Substitutions in a minibinder against a restriction endonuclease

The target is a restriction endonuclease, a type of enzyme that cuts DNA, and the sequence shown may be only one domain of it.

Target sequence: MAKKPNTVGGGARTNHNGLAFEGRTDLLEALNQHPDFTVMGNQVFRDGAIVAHYYEKHNLYKGFLEPSGVNYKSILSKKILPDGALLVGDTMYIIEKKYQAGSGSVDEKLQTCDFKKKQYVKLFTPLNIKVEYYYVLNDWFDKTEYNDVFEYIESVGCKYFIEELPFNEIGL

The starting binder is a helical miniprotein of 69 residues: GIPAEEFTAEVYRYGEMVGRAESLAEQIAILRAAIAYLEEVGSEDKELEEHHLRKLRRLLRAFEARLAQ

Computed backbone of the complex, before any changes:
């Protein structure tokens, strides 16, 4: 009987080197699955020291931008919400997971990355925080028909990863 | 033991309490309580249980060492 991939620490086939696409698994869960990272609230620890802070959705604003003195209403015409965001050093890594299983899905518009990255850059530039914008994609997107889209993503300073985002790509 | 998903949810709940605590002494107290509770209830998935407890114990030791400084 084939073993199903299990949650954290459950045996063979667990990926310890990064965020693996597991449907809708988020960055925080991937960190908790790793044997060396411990997450307490939004604080990520390694060897007893904080190495990152995690934010998502509205908590990027309530938990970080607002306490830092950034009023998004004076900067953006519309609030933008990340699936996940990880602050490591002076870089905010915005992580957007995209899933598609068949034709006709709406949320596969990968070409918006430059606009979205620039929106985050506007928010974080006053704080001297750099922005990286990464897609994590399921295997649907591992198709030659996306080659021009992938070239575009990289041409505008964004990145994409099929099935797995290695933690070393987000400063960990 | 409780189901793996419930065990993990309890780990996350204690983690939120530690993350919101305002002092190292409070964080240590919460970690001690969390470890004691999680050891008592256990998980149906023993690998998952040991994975979480090992990480919590490691963090507690680091916090205790820091407090002793």

The site on the target runs from a helix carrying Leu28, Leu31, Asn32 and Gln33, through a loop at His34 and Pro35, into strands carrying Phe37, Thr38, Met40, Gln43, Phe45 and Gly48, with a turn at Gly41 and Asn42. The binder faces it with its first and third helices. Every structure and binding effect here is inferred by computation, and none is measured. Each variant is made from the working design, meaning the best so far, and is compared with it.

1. Q: Should the binder substitution His51Arg give weaker predicted binding than the starting design? A: Yes, far weaker. His51, in the binder's third helix, packs against the target's Val8, Gly9 and Gln33 and hydrogen-bonds to the backbone of Asn32. Arginine holds no steady contact with the target. It can also donate hydrogen bonds, but its long, flexible chain probably cannot place a donor where the compact ring does. His51 stays.

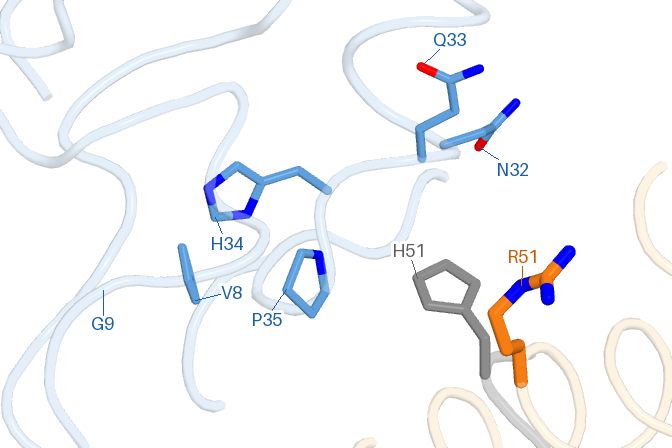
His51Arg, with the old side chain in gray, the new one in orange, and target residues including Val8, Gly9, Asn32 and Gln33 in blue. In every panel, a dashed line is a polar contact in that particular model; the text counts only contacts that most of the models share.

2. Q: Gly19Gln together with Arg58Ile: keep or toss, going by predicted binding? A: Keep; predicted binding improves. Gly19, in the binder's first helix, only grazes the target's Met40, Gly41 and Gln43. Glutamine packs against Gly41 and Gln43 and hydrogen-bonds to Asn42, including its backbone, as suits an amide facing a polar turn. In the third helix, Arg58 gives up a hydrogen bond to the backbone of the target's Pro35, and isoleucine makes no lasting contact. The new contacts make Gln19 a plausible source of the gain, but neither substitution is tested alone. Both enter the working design.

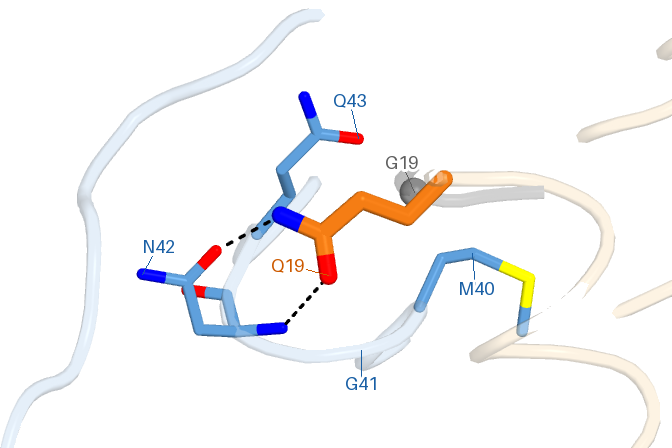
Gly19Gln beside the target's Met40, Gly41, Asn42 and Gln43.

3. Q: Is the Phe63Ile variant expected to bind better or worse than the working design? A: Worse; predicted binding drops sharply. Phe63, late in the binder's third helix, packs against the target's Phe45. Isoleucine loses that contact and merely brushes Gly48. It is still hydrophobic, but a short, branched side chain probably lacks the reach and flat face that let one aromatic ring settle against another. Phe63 stays.

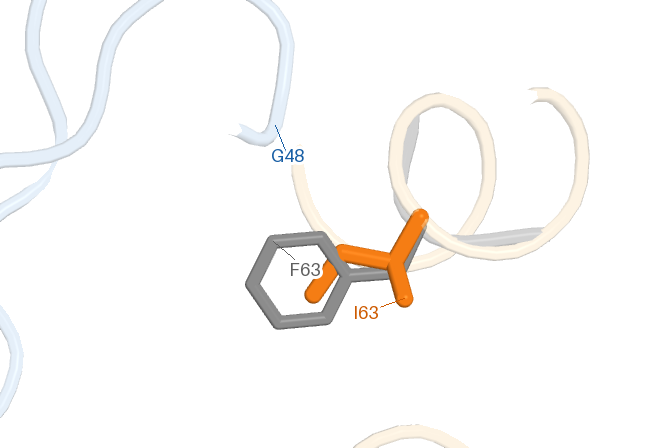
Phe63Ile near the target's Gly48, with the old binder laid onto the new pose.

4. Q: If the Phe63Leu variant were made, would its modelled grip on the target loosen? A: Yes, and by a lot. Leucine branches farther from the backbone than isoleucine and generally suits a helix better, yet it too trades the packing on the target's Phe45 for a glancing touch on Gly48. The two results suggest that this position needs the size or shape of the ring, beyond simple hydrophobicity. The variant is set aside.

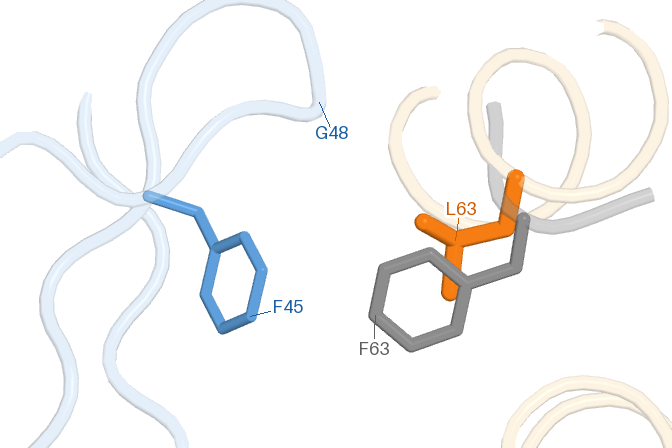
Phe63Leu with the target's Phe45 and Gly48.

5. Q: Would we expect Lys55Glu to bind the target less well than the working design? A: Yes, predicted binding is far worse. Lys55, in the binder's third helix, hydrogen-bonds to the target's backbone at Asn32, His34 and Phe37 and packs against Phe37 and Thr38. With glutamate, no reliable bound arrangement emerges. Lysine's ammonium group is well suited to a cluster of backbone carbonyl oxygens, whereas a carboxylate has no hydrogen to offer them and would likely be repelled. Lys55 stays.

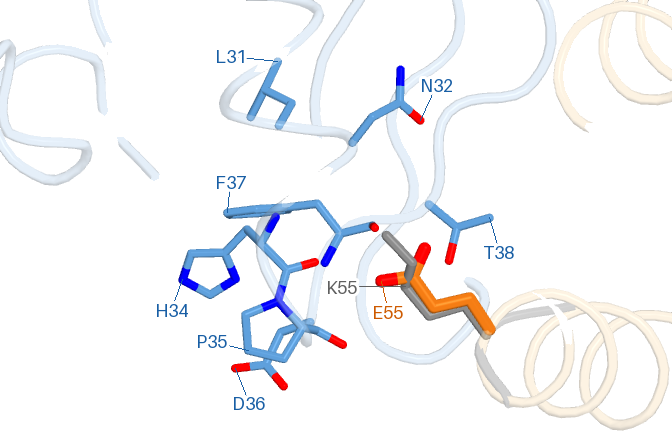
Lys55Glu near the target's Asn32, His34, Phe37 and Thr38, with the variant laid onto the earlier design's pose.

6. Q: Gly15Phe with Leu31Ala: do the predictions say keep or toss? A: Toss; computed binding worsens greatly. Gly15, in the binder's first helix, makes a backbone-to-backbone hydrogen bond with the target's Gly41. The binder's Leu31, in its second helix, lightly touches the target's Met40. The variant cannot be placed on the target with confidence. A bulky ring could block the close approach of the backbones, while trimming the leucine could loosen the binder's own core. This pair cannot tell us which matters more.

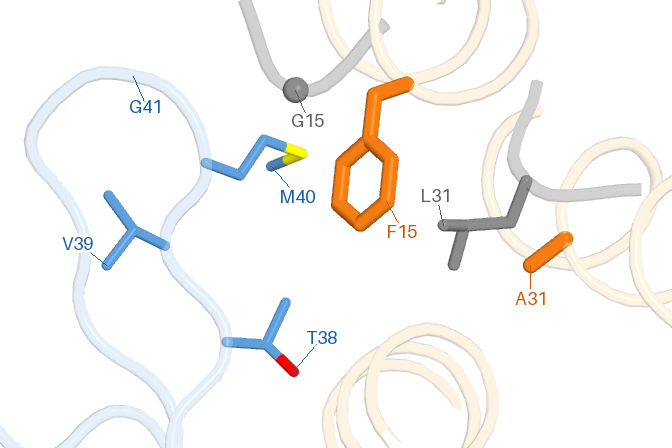
Gly15Phe and Leu31Ala with the target's Thr38, Val39, Met40 and Gly41.

7. Q: Does the variant with Lys55Arg and Arg66Lys come out better or worse in predicted binding? A: Much worse. Arg55 keeps hydrogen bonds to the target's backbone at Asn32 and Phe37, and adds packing and further hydrogen bonding with Asn32. However, it loses lysine's bond to His34 and its packing on Phe37 and Thr38. Near the end of the binder's third helix, position 66 only skims the target's Gly48 with either side chain. The contacts point toward position 55, though this variant alone cannot separate the substitutions. Neither is kept.

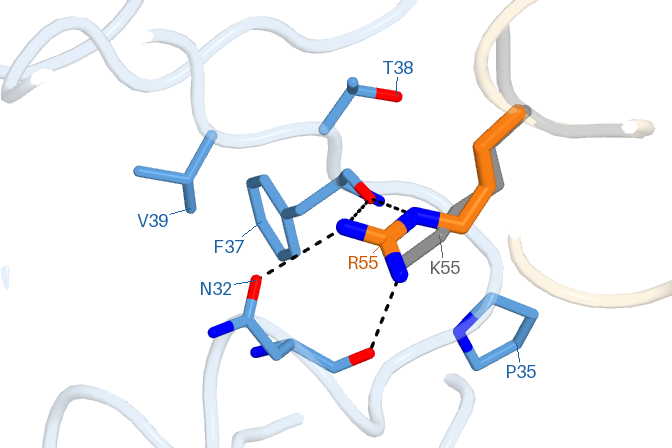
Lys55Arg near the target's Asn32, Pro35, Phe37 and Thr38, with the old binder laid onto the new pose.

8. Q: Would His51Phe cost the binder some of its predicted grip? A: Yes, a great deal of it. Phenylalanine preserves the packing on the target's Gln33 and adds Pro35, but it cannot make histidine's hydrogen bond to the backbone of Asn32. Elsewhere, the binder's Tyr12 gains a hydrogen bond to the target's Glu29, while Lys55 stops packing on Phe37. Taken with the arginine result, this suggests that position 51 needs a compact ring and a well-placed donor together. His51 remains.

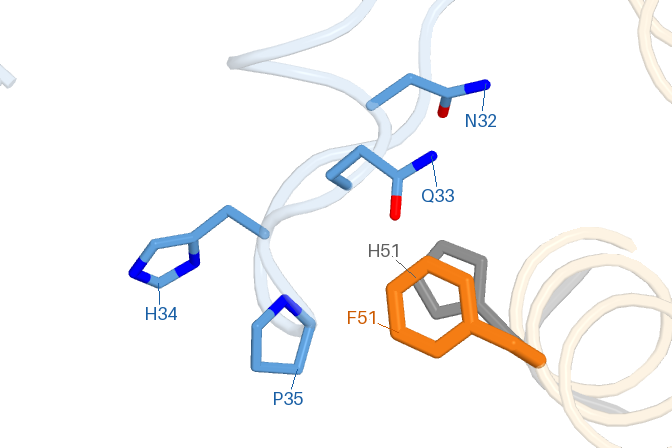
His51Phe beside the target's Asn32, Gln33, His34 and Pro35.

9. Q: Should Tyr12Glu combined with Gln19Asn be predicted to bind worse than the working design? A: Yes, far worse. Both positions lie in the binder's first helix. Tyr12 packs against and hydrogen-bonds to the target's Asn32, while Gln19 engages Gly41, Asn42 and Gln43. The variant yields no trustworthy model of the complex. Asparagine may be too short to reach the turn, and glutamate may sit badly near the target's acidic Glu29, but the loss cannot be assigned to either. Both are dropped.

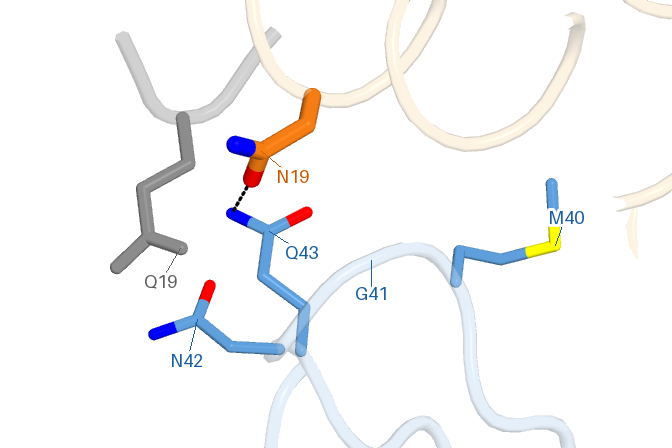
Gln19Asn with the target's Met40, Gly41, Asn42 and Gln43.

10. Q: Lys55Arg on its own: keep or toss, by computed binding? A: Toss; predicted binding falls steeply. Arginine again bonds to the target's backbone at Asn32 and Phe37 and packs on Asn32, but lacks the bond to His34 and the packing on Phe37 and Thr38. This substitution is therefore enough for a large loss without Arg66Lys. Positive charge alone does not suffice, probably because the broad, flat guanidinium group fits this backbone niche less well than lysine's small tip.

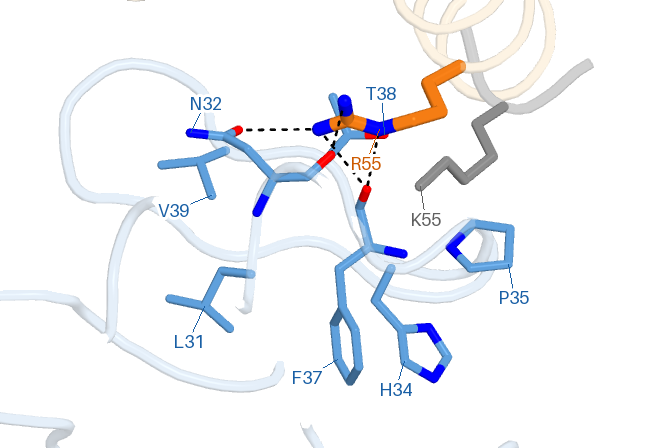
Lys55Arg among the target's Asn32, His34, Phe37 and Thr38.

11. Q: Is Arg54Lys expected to bind better or worse than the working design? A: Neither; the prediction is about the same. Arg54, in the binder's third helix, hydrogen-bonds to the backbone of the target's Pro35, and lysine forms no persistent contact. That bond seems to contribute little, perhaps because water can readily replace it. Exchanging these basic side chains is thus tolerated here, right next to a position where it is costly. With no gain, Arg54 stays.

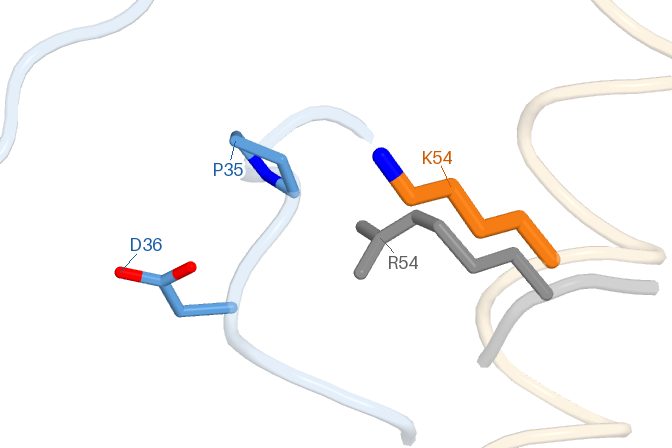
Arg54Lys near the target's Pro35 and Asp36.

12. Q: If Glu16Asp and Phe63Leu were made together, would the modelled grip slacken? A: Yes, severely. Glu16, in the binder's first helix, has only a faint contact with the target's Gly41, while Phe63 rests against Phe45. The variant finds no convincing placement on the target. Phe63Leu already causes a large predicted loss alone, so we learn only that aspartate at position 16 does not rescue it. Neither substitution is carried forward.

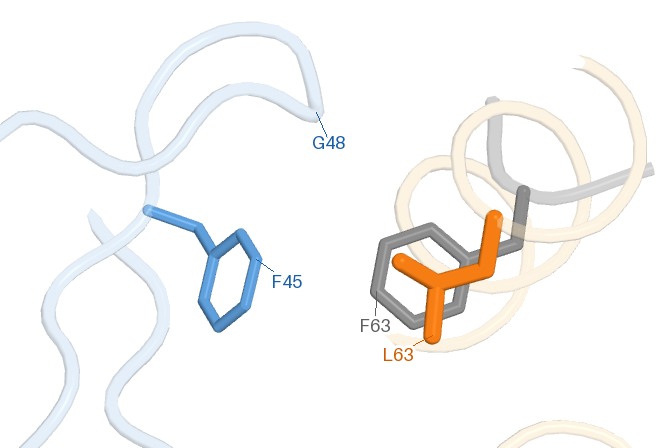
Phe63Leu near the target's Phe45 and Gly48.

13. Q: Should Leu56Ala give poorer predicted binding than the working design? A: Yes, poorer, though the drop is smaller than the earlier ones. Leu56, in the binder's third helix, just grazes the target's Met40, and alanine has no stable contact. The binder's Tyr12 also loses its hydrogen bond to the target's Asn32. So light a direct contact hardly explains the loss, and leucine may also help hold the binder's helices in position. Leu56 stays.

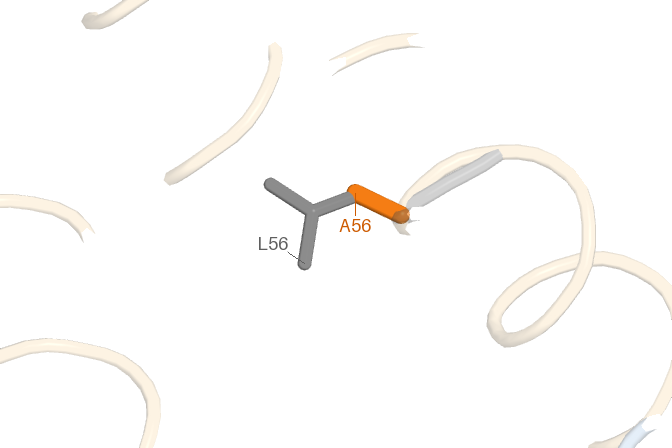
Leu56Ala, with the old binder laid onto the new pose and no target residue close enough to be drawn.

14. Q: Tyr12Arg: keep or toss, as far as predicted binding goes? A: Keep; computed binding improves. The binder gives up tyrosine's packing and hydrogen bond with the target's Asn32, and arginine only brushes Leu28. These contacts do not explain the gain, though they do indicate that tyrosine's hold on Asn32 is dispensable. Arg12 joins Gln19 and Ile58 in the working design.

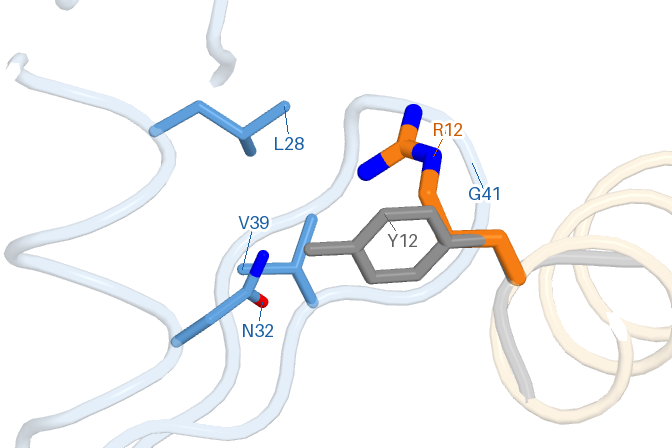
Tyr12Arg with the target's Leu28, Asn32, Val39 and Gly41, and the old binder laid onto the new pose.

15. Q: Is Arg12Ile predicted to bind better or worse than this working design? A: Neither; it comes out about the same. Arginine's slight touch on the target's Leu28 disappears, and isoleucine makes no steady contact. Since an uncharged side chain does as well, the previous gain is unlikely to depend on positive charge and may come from removing tyrosine. Arg12 is retained.

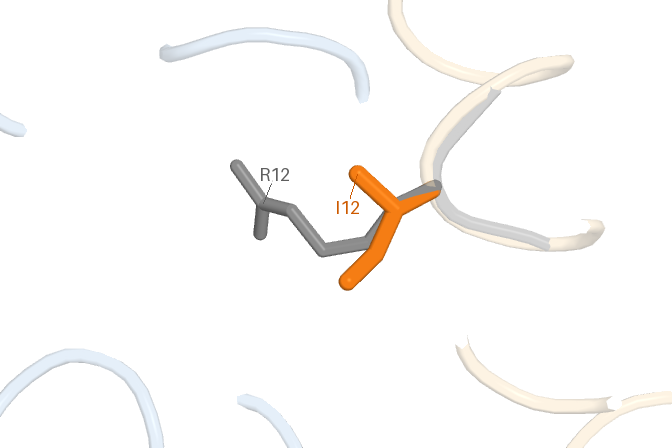
Arg12Ile, with the old binder laid onto the new pose and no target residue near enough to be drawn.

The best design overall carries Tyr12Arg, Gly19Gln and Arg58Ile. It is predicted to bind far better than the starting design, and its interface is modelled with confidence.

Final sequence: GIPAEEFTAEVRRYGEMVQRAESLAEQIAILRAAIAYLEEVGSEDKELEEHHLRKLRILLRAFEARLAQ

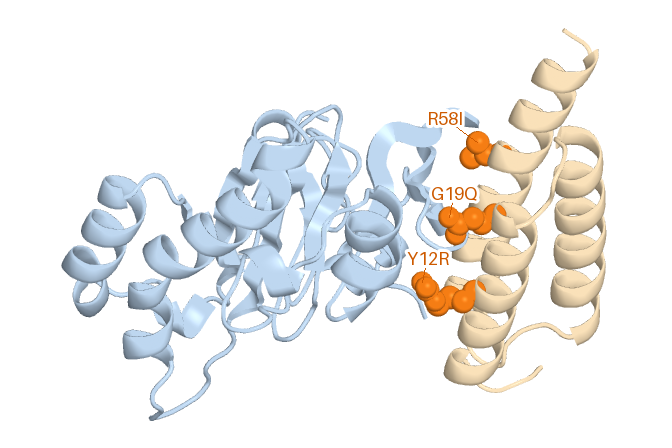
The whole final complex, with the target in pale blue, the binder in pale orange, and side chains that differ from the start as orange spheres.

What does this target want from a binder? In the binder's third helix, the predictions favor side chains fitted to the target's exposed backbone: histidine at 51 for Asn32, and lysine at 55 for Asn32, His34 and Phe37. They also favor phenylalanine at 63 against the target's Phe45, and leucine over alanine at 56. In the final model, the binder's Val18, Leu56 and Leu59 pack on the target's Met40, and Leu59 also reaches Phe45 and Gly48, although positions 18 and 59 are never varied.

In the first helix, the favored design has a glycine at 15 that bonds backbone to backbone with the target's Gly41, and a glutamine at 19 that reaches Asn42. Both are changed only in paired substitutions, so their individual roles are less certain. The binder's position 12 takes arginine or isoleucine about equally well, and position 54 takes arginine or lysine. The predictions most clearly disfavor arginine or phenylalanine at 51, glutamate or arginine at 55, and leucine or isoleucine at 63, where sharing the original residue's charge, aromatic character or hydrophobicity is not enough.